# Fitting a helical minibinder to a SocA-like Panacea domain

How can a helical binder satisfy a site that mixes exposed hydrophobic side chains, positive charges and backbone groups available for hydrogen bonding? Covering the greasy parts is favorable, but burying polar groups without partners is costly. The target posing this problem is an antitoxin SocA-like Panacea domain-containing protein from Actinotignum.

Target sequence: MASITHVAGYILQRCGDMTTMKMQKLAFYSQAHCLATRGYPLFPEDFQAWRGGPVSPALFNQHRGKFIIRKGELDSTITADEAQIVNEVVDRLAQLSGNQLSARTHSEDPWKNMREGLSPIEIGDRLISKESLQSYYSQHPVLG

Starting binder, 90 residues: ALEIYNFHKRKFEAVMAATPKKQRKKALAIHAGKEKAKYNKIRAKWQAKVAAGEAAGLDGSPEVKKNRRIVQILELHLDIIETNLMQYLH

Folding the sequences together gives this model.
Amino acid sequence: MASITHVAGYILQRCGDMTTMKMQKLAFYSQAHCLATRGYPLFPEDFQAWRGGPVSPALFNQHRGKFIIRKGELDSTITADEAQIVNEVVDRLAQLSGNQLSARTHSEDPWKNMREGLSPIEIGDRLISKESLQSYYSQHPVLG
Amino acid sequence: ALEIYNFHKRKFEAVMAATPKKQRKKALAIHAGKEKAKYNKIRAKWQAKVAAGEAAGLDGSPEVKKNRRIVQILELHLDIIETNLMQYLH
């Protein structure tokens, strides 16, 4: 099982420099895709339903204070099987901006349900469970 | 990108300087919401111009290419506003 940091590092190797928001969302969809299609998590670290979309605090601590994260800043060591999962996601989604990816998450139940009762601008950090990711994205595939 | 980042960071700093510490997170979230609404409105106008050019078969034209770049810059503003906000909220 990879760490989220190594998965993010591999995303950077494949895609180059990007906004930290975009990196978070590509990692999110990589986990969702793995849970939905393989039945197990790509990495153990969880996402929270922040107002701007899903964010992993573990990964956030690796890029805190940065807007752009650069290729090579994070260890990218993952297995070939893990890389295949990430490649399937980035090949389809990496052309979208961080804002576009975040907007997509706002329309999907895993994030939306954890924002219930909150206005769009309200601060929140409720856990988005792996079970909700697997359940929703099994029926609403990440890759469409 | 650094110029846009510094622009929005300076606005955040001004909001914080004008706001008591206990209220800063809420004030920044409101400020960011207003700014994102402004940029989203502008982005929607330019995206409609891109879509019209594509529907007319002009997607390779200099004007459609320029309009796409404007949309990309507006997307960058939106990303930066939210990213800067996250650094203060969490």

All structures and binding outcomes here are computed predictions, not measurements. Each variant is built on, and compared with, the best design so far. Residues belong to the binder unless assigned to the target.

## Along the binder's third helix

Does the variant with Arg43→Gln, Met86→Asp and His90→Leu hold the target more tightly?

Result: Seemingly not; its predicted grip loosens greatly. Met86 and His90 originally meet the target's Trp50, and the variant has no reliable modelled placement. A charge beside that ring may be costly, but no single substitution can be blamed.

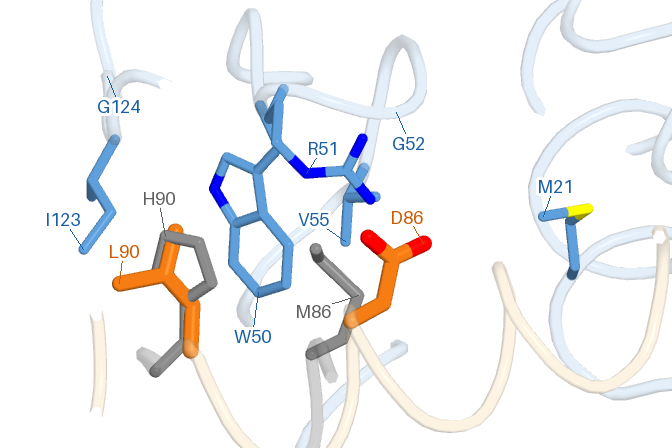
His90→Leu and Met86→Asp near the target's Trp50 and Arg51, with old side chains gray, new ones orange and target residues blue. In every panel, a dashed line is a polar contact in that particular model; the description keeps to bonds found in a majority of the models.

What is the verdict on Glu75→Asn with Gln87→Thr: tighter, looser or the same?

Result: Much looser, by prediction. Glu75 hydrogen-bonds to the target's Ser97 and Asn99, which shorter asparagine might not reach. Without a dependable structure for the variant, that remains a guess.

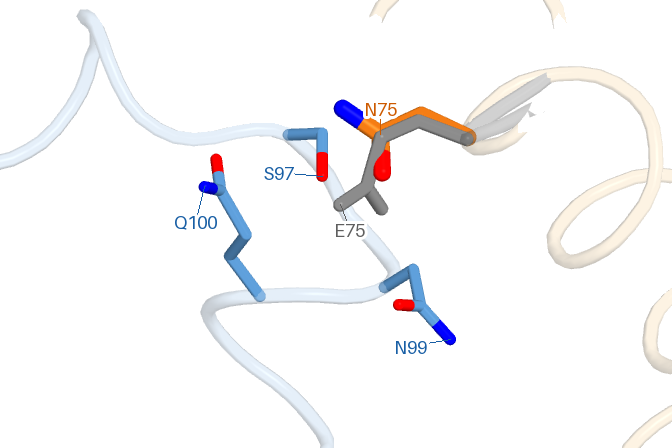
Glu75→Asn beside the target's Ser97, Asn99 and Gln100.

Does Glu82→Phe with Met86→Leu at least match the best design so far?

Result: No, predicted binding falls far short. Glu82 forms a salt bridge with the target's Arg51 and a hydrogen bond to its Gly52 backbone. The variant finds no convincing fit, perhaps because a rigid ring crowds this spot.

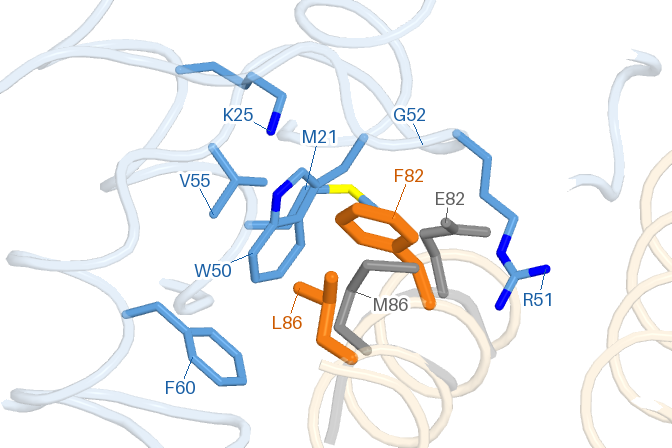
Glu82→Phe and Met86→Leu among the target's Met21, Trp50, Arg51 and Phe60.

Would Arg43→Ala with Leu85→Phe leave binding unaffected?

Result: Yes, essentially no change is predicted. Phe85 keeps leucine's contact with the target's Arg51 and also reaches its Ile123. Hydrogen bonds are both gained and lost elsewhere, possibly cancelling out. The starting design stays.

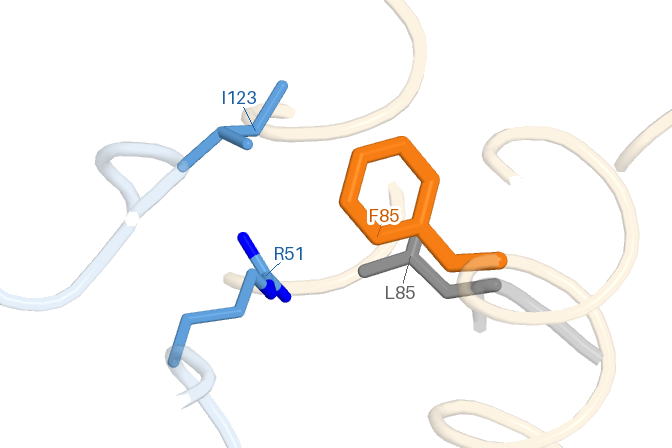
Leu85→Phe beside the target's Arg51 and Ile123.

## Around the target's Thr19 and Phe67

Is Asp79→Glu deleterious to binding?

Result: No, it is predicted to be advantageous, and it is carried forward. Glu79 keeps the hydrogen bond to the target's Asn99 backbone, adds one to its Thr19, and rests against its Met21 and Phe67. The extra methylene probably gives the same charge a better reach.

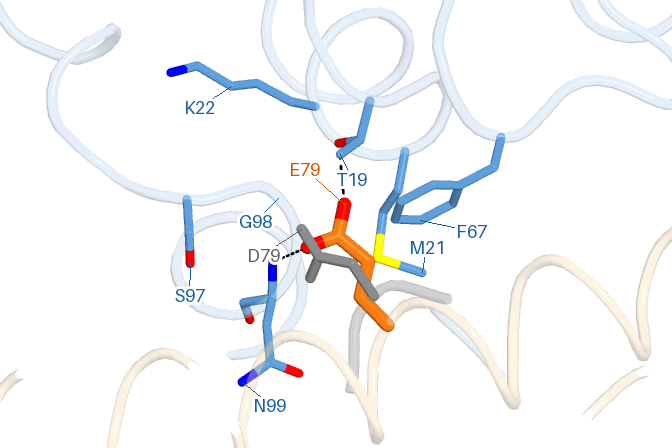
Asp79→Glu among the target's Thr19, Met21, Phe67 and Asn99.

Is it worth combining Ala1→Gly, Leu76→Tyr and Gln87→Leu?

Result: Probably not; binding is predicted to fall sharply. Tyr76 only grazes the target's Phe67, where leucine sits snugly, and Leu87 trades a hydrogen bond to the target's Gly65 backbone for nonpolar contacts. Either loss could matter.

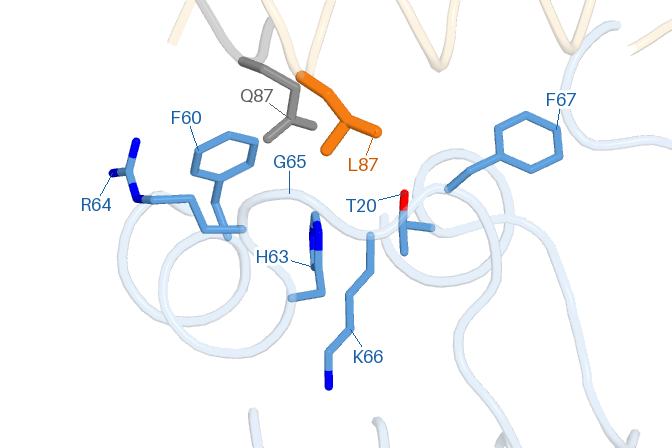
Gln87→Leu near the target's Phe60, Gly65, Lys66 and Phe67.

Does Glu79→His with His90→Gln tighten the binder's hold?

Result: Seemingly not; the computed hold is far weaker. No trustworthy complex emerges. Histidine may fail to reproduce Glu79's hydrogen bonds to the target's Thr19 and Asn99, though Gln90 could also contribute.

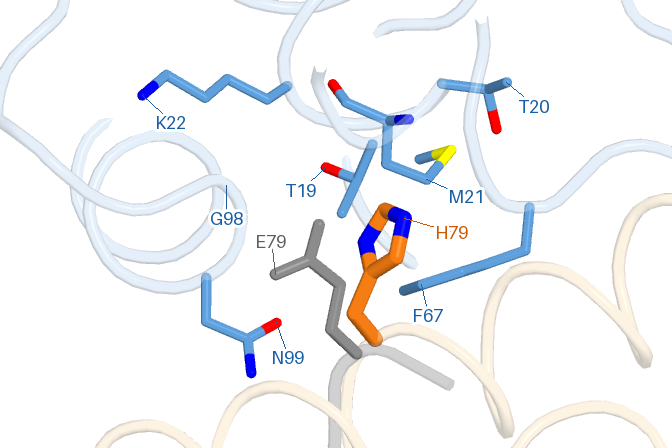
Glu79→His near the target's Thr19, Gly98 and Asn99.

## Beside the target's Trp50, Arg51 and Ile123

Is binding tighter, looser or the same with Lys21→Pro, Ala32→Phe and Met86→Gln?

Result: Looser, in the prediction. Gln86 still meets the target's Trp50 and Phe60, but Leu85 loses contact with its Arg51. Neither Pro21 nor Phe32 steadily touches the target, so they may act by disturbing the binder's second helix.

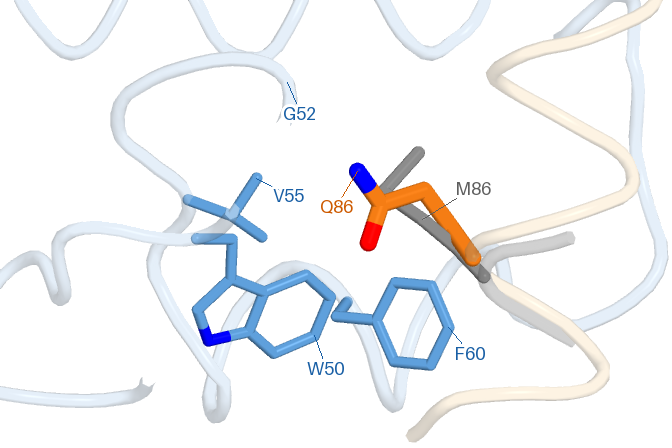
Met86→Gln beside the target's Trp50 and Phe60.

With the best design so far as the bar, does Tyr5→Glu with Glu82→Gly clear it?

Result: No, it is predicted to miss by a wide margin. Gly82 gives up the links to the target's Arg51 and Gly52 and scarcely reaches its Met21. Glycine also tends to destabilize helices. Glu5 still contacts the target's Phe67, although without an aromatic ring to offer.

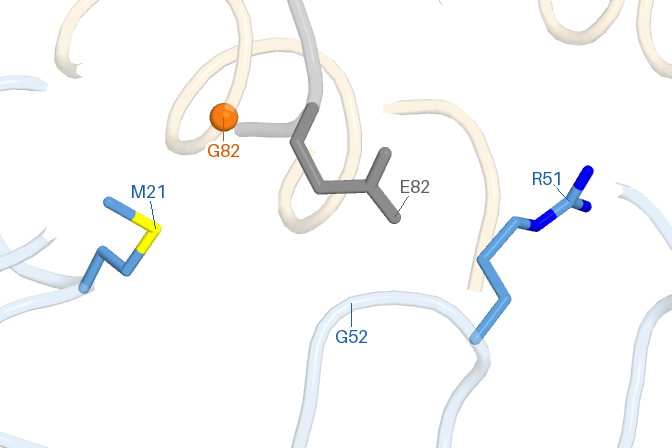
Glu82→Gly beside the target's Met21, Arg51 and Gly52.

Is it true that Leu89→Thr leaves binding unaffected?

Result: Yes, modelled binding is essentially unchanged, and the substitution is not kept here. Both side chains lean on the target's Ile123, suggesting that a smaller one suffices.

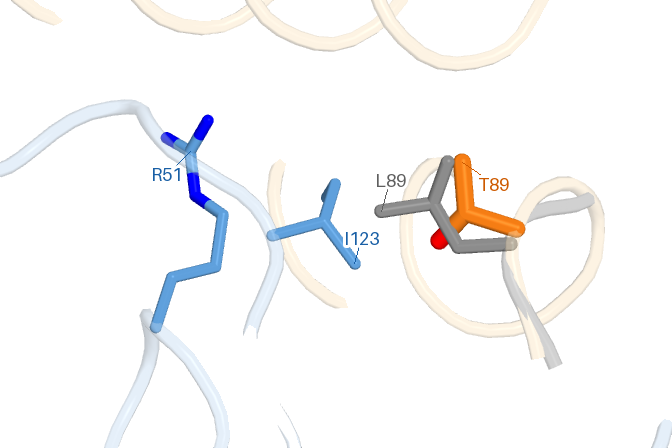
Leu89→Thr near the target's Arg51 and Ile123.

Does Glu82→Trp harm binding?

Result: Yes, it is predicted to be severely deleterious. The binder can no longer be placed with confidence. The bulky indole probably cannot fit where glutamate lies against the target's Met21 and Gly52.

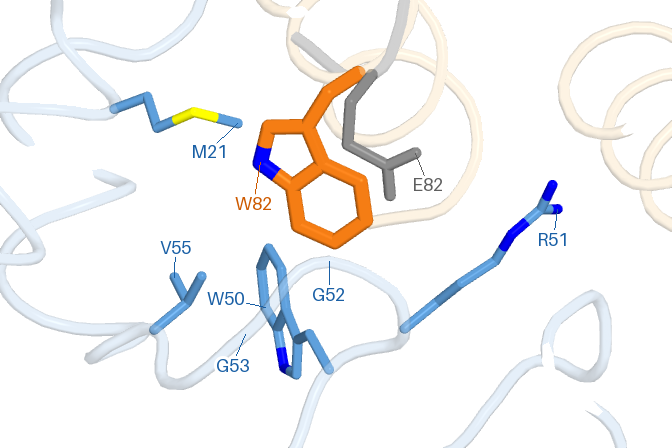
Glu82→Trp among the target's Met21, Trp50, Arg51 and Gly52.

## Facing the target's Phe67 and Asn99

Are Arg43→Leu and Ile80→Ala worth making together?

Result: Probably, yes. A large gain in binding is predicted, and both are carried forward. Ala80 retains contact with the target's Phe67, Leu43 brushes its Asn99, and Ala1 now meets its Ile68. Less bulk at 80 may let the binder settle closer, but the two effects cannot be separated.

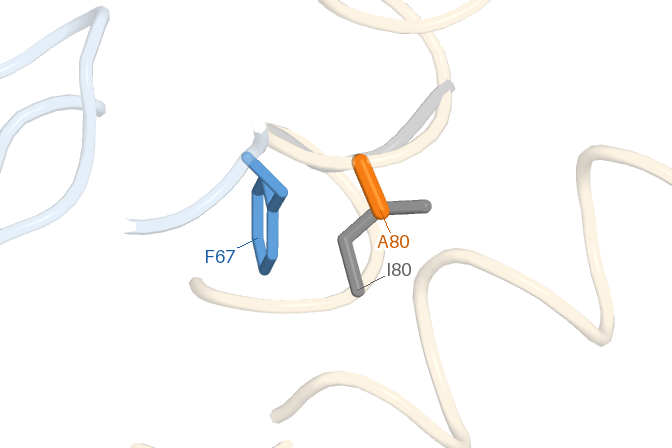
Ile80→Ala beside the target's Phe67.

Does the Leu78→Met variant grip the target more tightly?

Result: Seemingly not; its predicted grip stays similar, so Leu78 remains. Either hydrophobic side chain lies against the target's Asn99, and methionine finds no new partner.

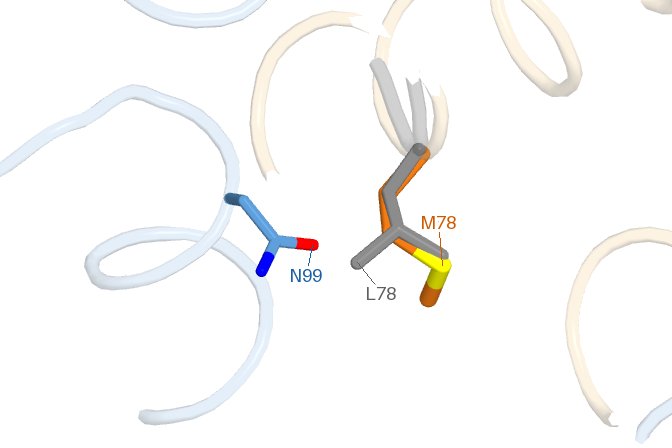
Leu78→Met beside the target's Asn99.

## The target's Arg51 loop and its neighbors

How does Ile30→Leu with Glu82→Arg come out: tighter, looser or the same?

Result: Far looser, as computed. Arg82 hydrogen-bonds to the target's Ser102 but loses its Arg51 and Gly52, and the neighboring arginines may repel each other. Leu30's closer contact with the target's Ile121 does not compensate.

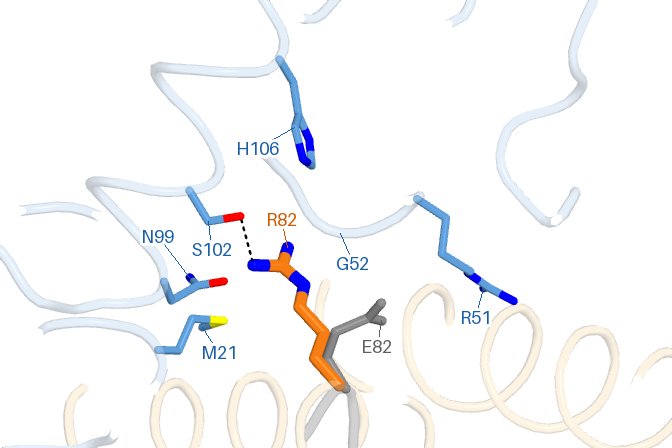
Glu82→Arg near the target's Met21, Arg51 and Ser102.

Is the variant with Ala1→Val and His90→Asn at least as good as the best design so far?

Result: Yes, it matches it in predicted binding, without replacing it. Val1 keeps alanine's partners. Asn90 preserves contact with the target's Trp50, adds its Phe60, and retains a backbone hydrogen bond to its Arg64, which needs no particular binder side chain.

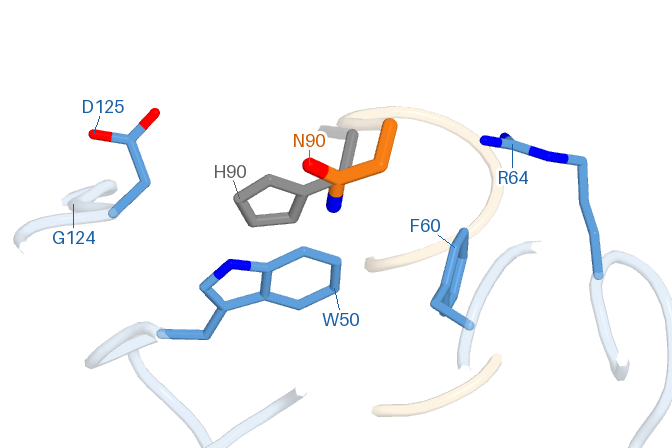
His90→Asn near the target's Trp50, Phe60 and Arg64.

With Leu43 and Ala80 in place, would Leu89→Thr leave binding unaffected?

Result: Yes, predicted binding is about the same, and Leu89 stays. Thr89 maintains contact with the target's Ile123, while Ala29 gains contacts with its Ile123 and Arg51, to no evident benefit.

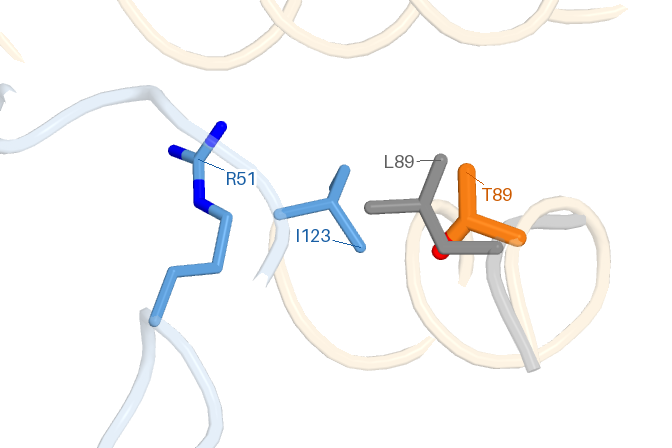
Leu89→Thr beside the target's Arg51 and Ile123.

Is the combination of Lys36→Ser, Met86→Asn and Leu89→Thr deleterious?

Result: No, an advantage is predicted, and all three are carried forward. Ser36 removes a positive charge near the target's Arg51, plausibly easing repulsion. Asn86 keeps contact with the target's Trp50 and Phe60 but leaves its Arg51. Since Thr89 alone appears neutral, the gain probably involves position 36, 86 or both.

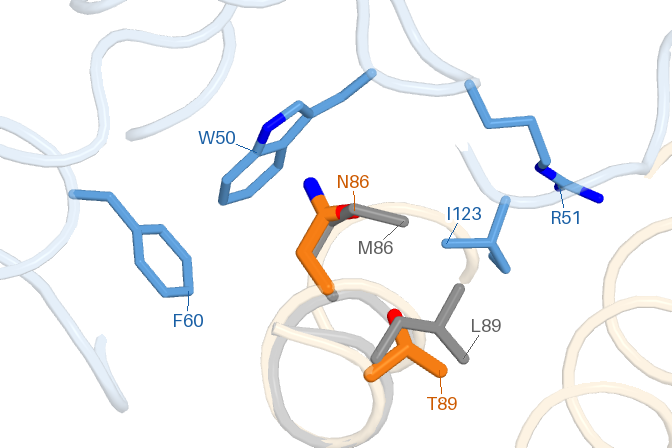
Met86→Asn and Leu89→Thr near the target's Trp50, Arg51, Phe60 and Ile123.

Is Glu82→Met worth making?

Result: Not for binding; no change is expected, so Glu82 stays. Methionine loses the salt bridge and hydrogen bond yet still lies against the target's Met21 and Gly52. A slender, flexible shape may therefore matter more here than a negative charge, at least once Lys36 is gone.

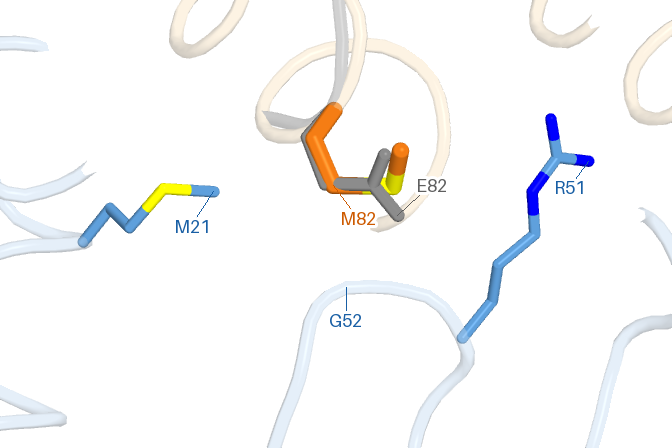
Glu82→Met beside the target's Met21, Arg51 and Gly52.

## The interface as a whole

The best design overall carries Lys36→Ser, Arg43→Leu, Asp79→Glu, Ile80→Ala, Met86→Asn and Leu89→Thr. It is predicted to bind far better than the start, with a confidently modelled interface.

Final binder: ALEIYNFHKRKFEAVMAATPKKQRKKALAIHAGKESAKYNKILAKWQAKVAAGEAAGLDGSPEVKKNRRIVQILELHLEAIETNLNQYTH

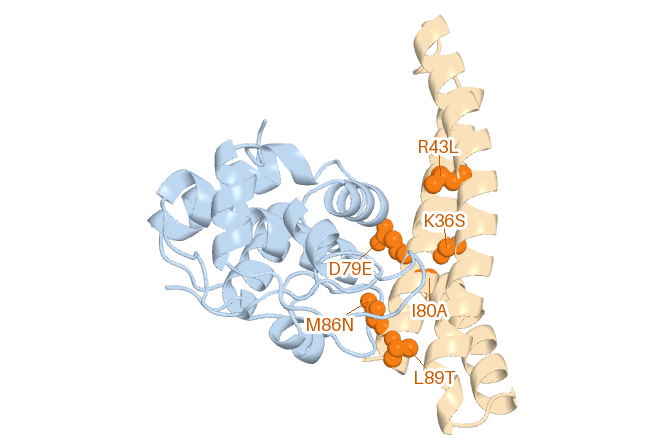
The final complex, with the target pale blue, the binder pale orange and side chains that differ from the start as orange spheres.

What does this target want from a binder? The predictions favor an interface carried by the third helix, with glutamate at 79 reaching the target's Thr19 and nearby backbone. At 82 they favor glutamate or methionine, lying against the target's Met21 and Gly52. Tyr5, Leu76, Ala80 and Thr83 surround the target's Phe67, and small Ala80 is favored in combination with Leu43. Asn86 and His90 cover the target's Trp50, with Asn86 favored alongside uncharged Ser36. Positions 78, 85, 89 and 90 tolerate some variation.

The clearest things to avoid are aromatic rings, glycine and arginine at 82, although only tryptophan is tested alone. Variants that disturb Glu75, Leu76 or Gln87, or put histidine at 79 or aspartate at 86, also have much weaker predicted binding, always in company with other substitutions.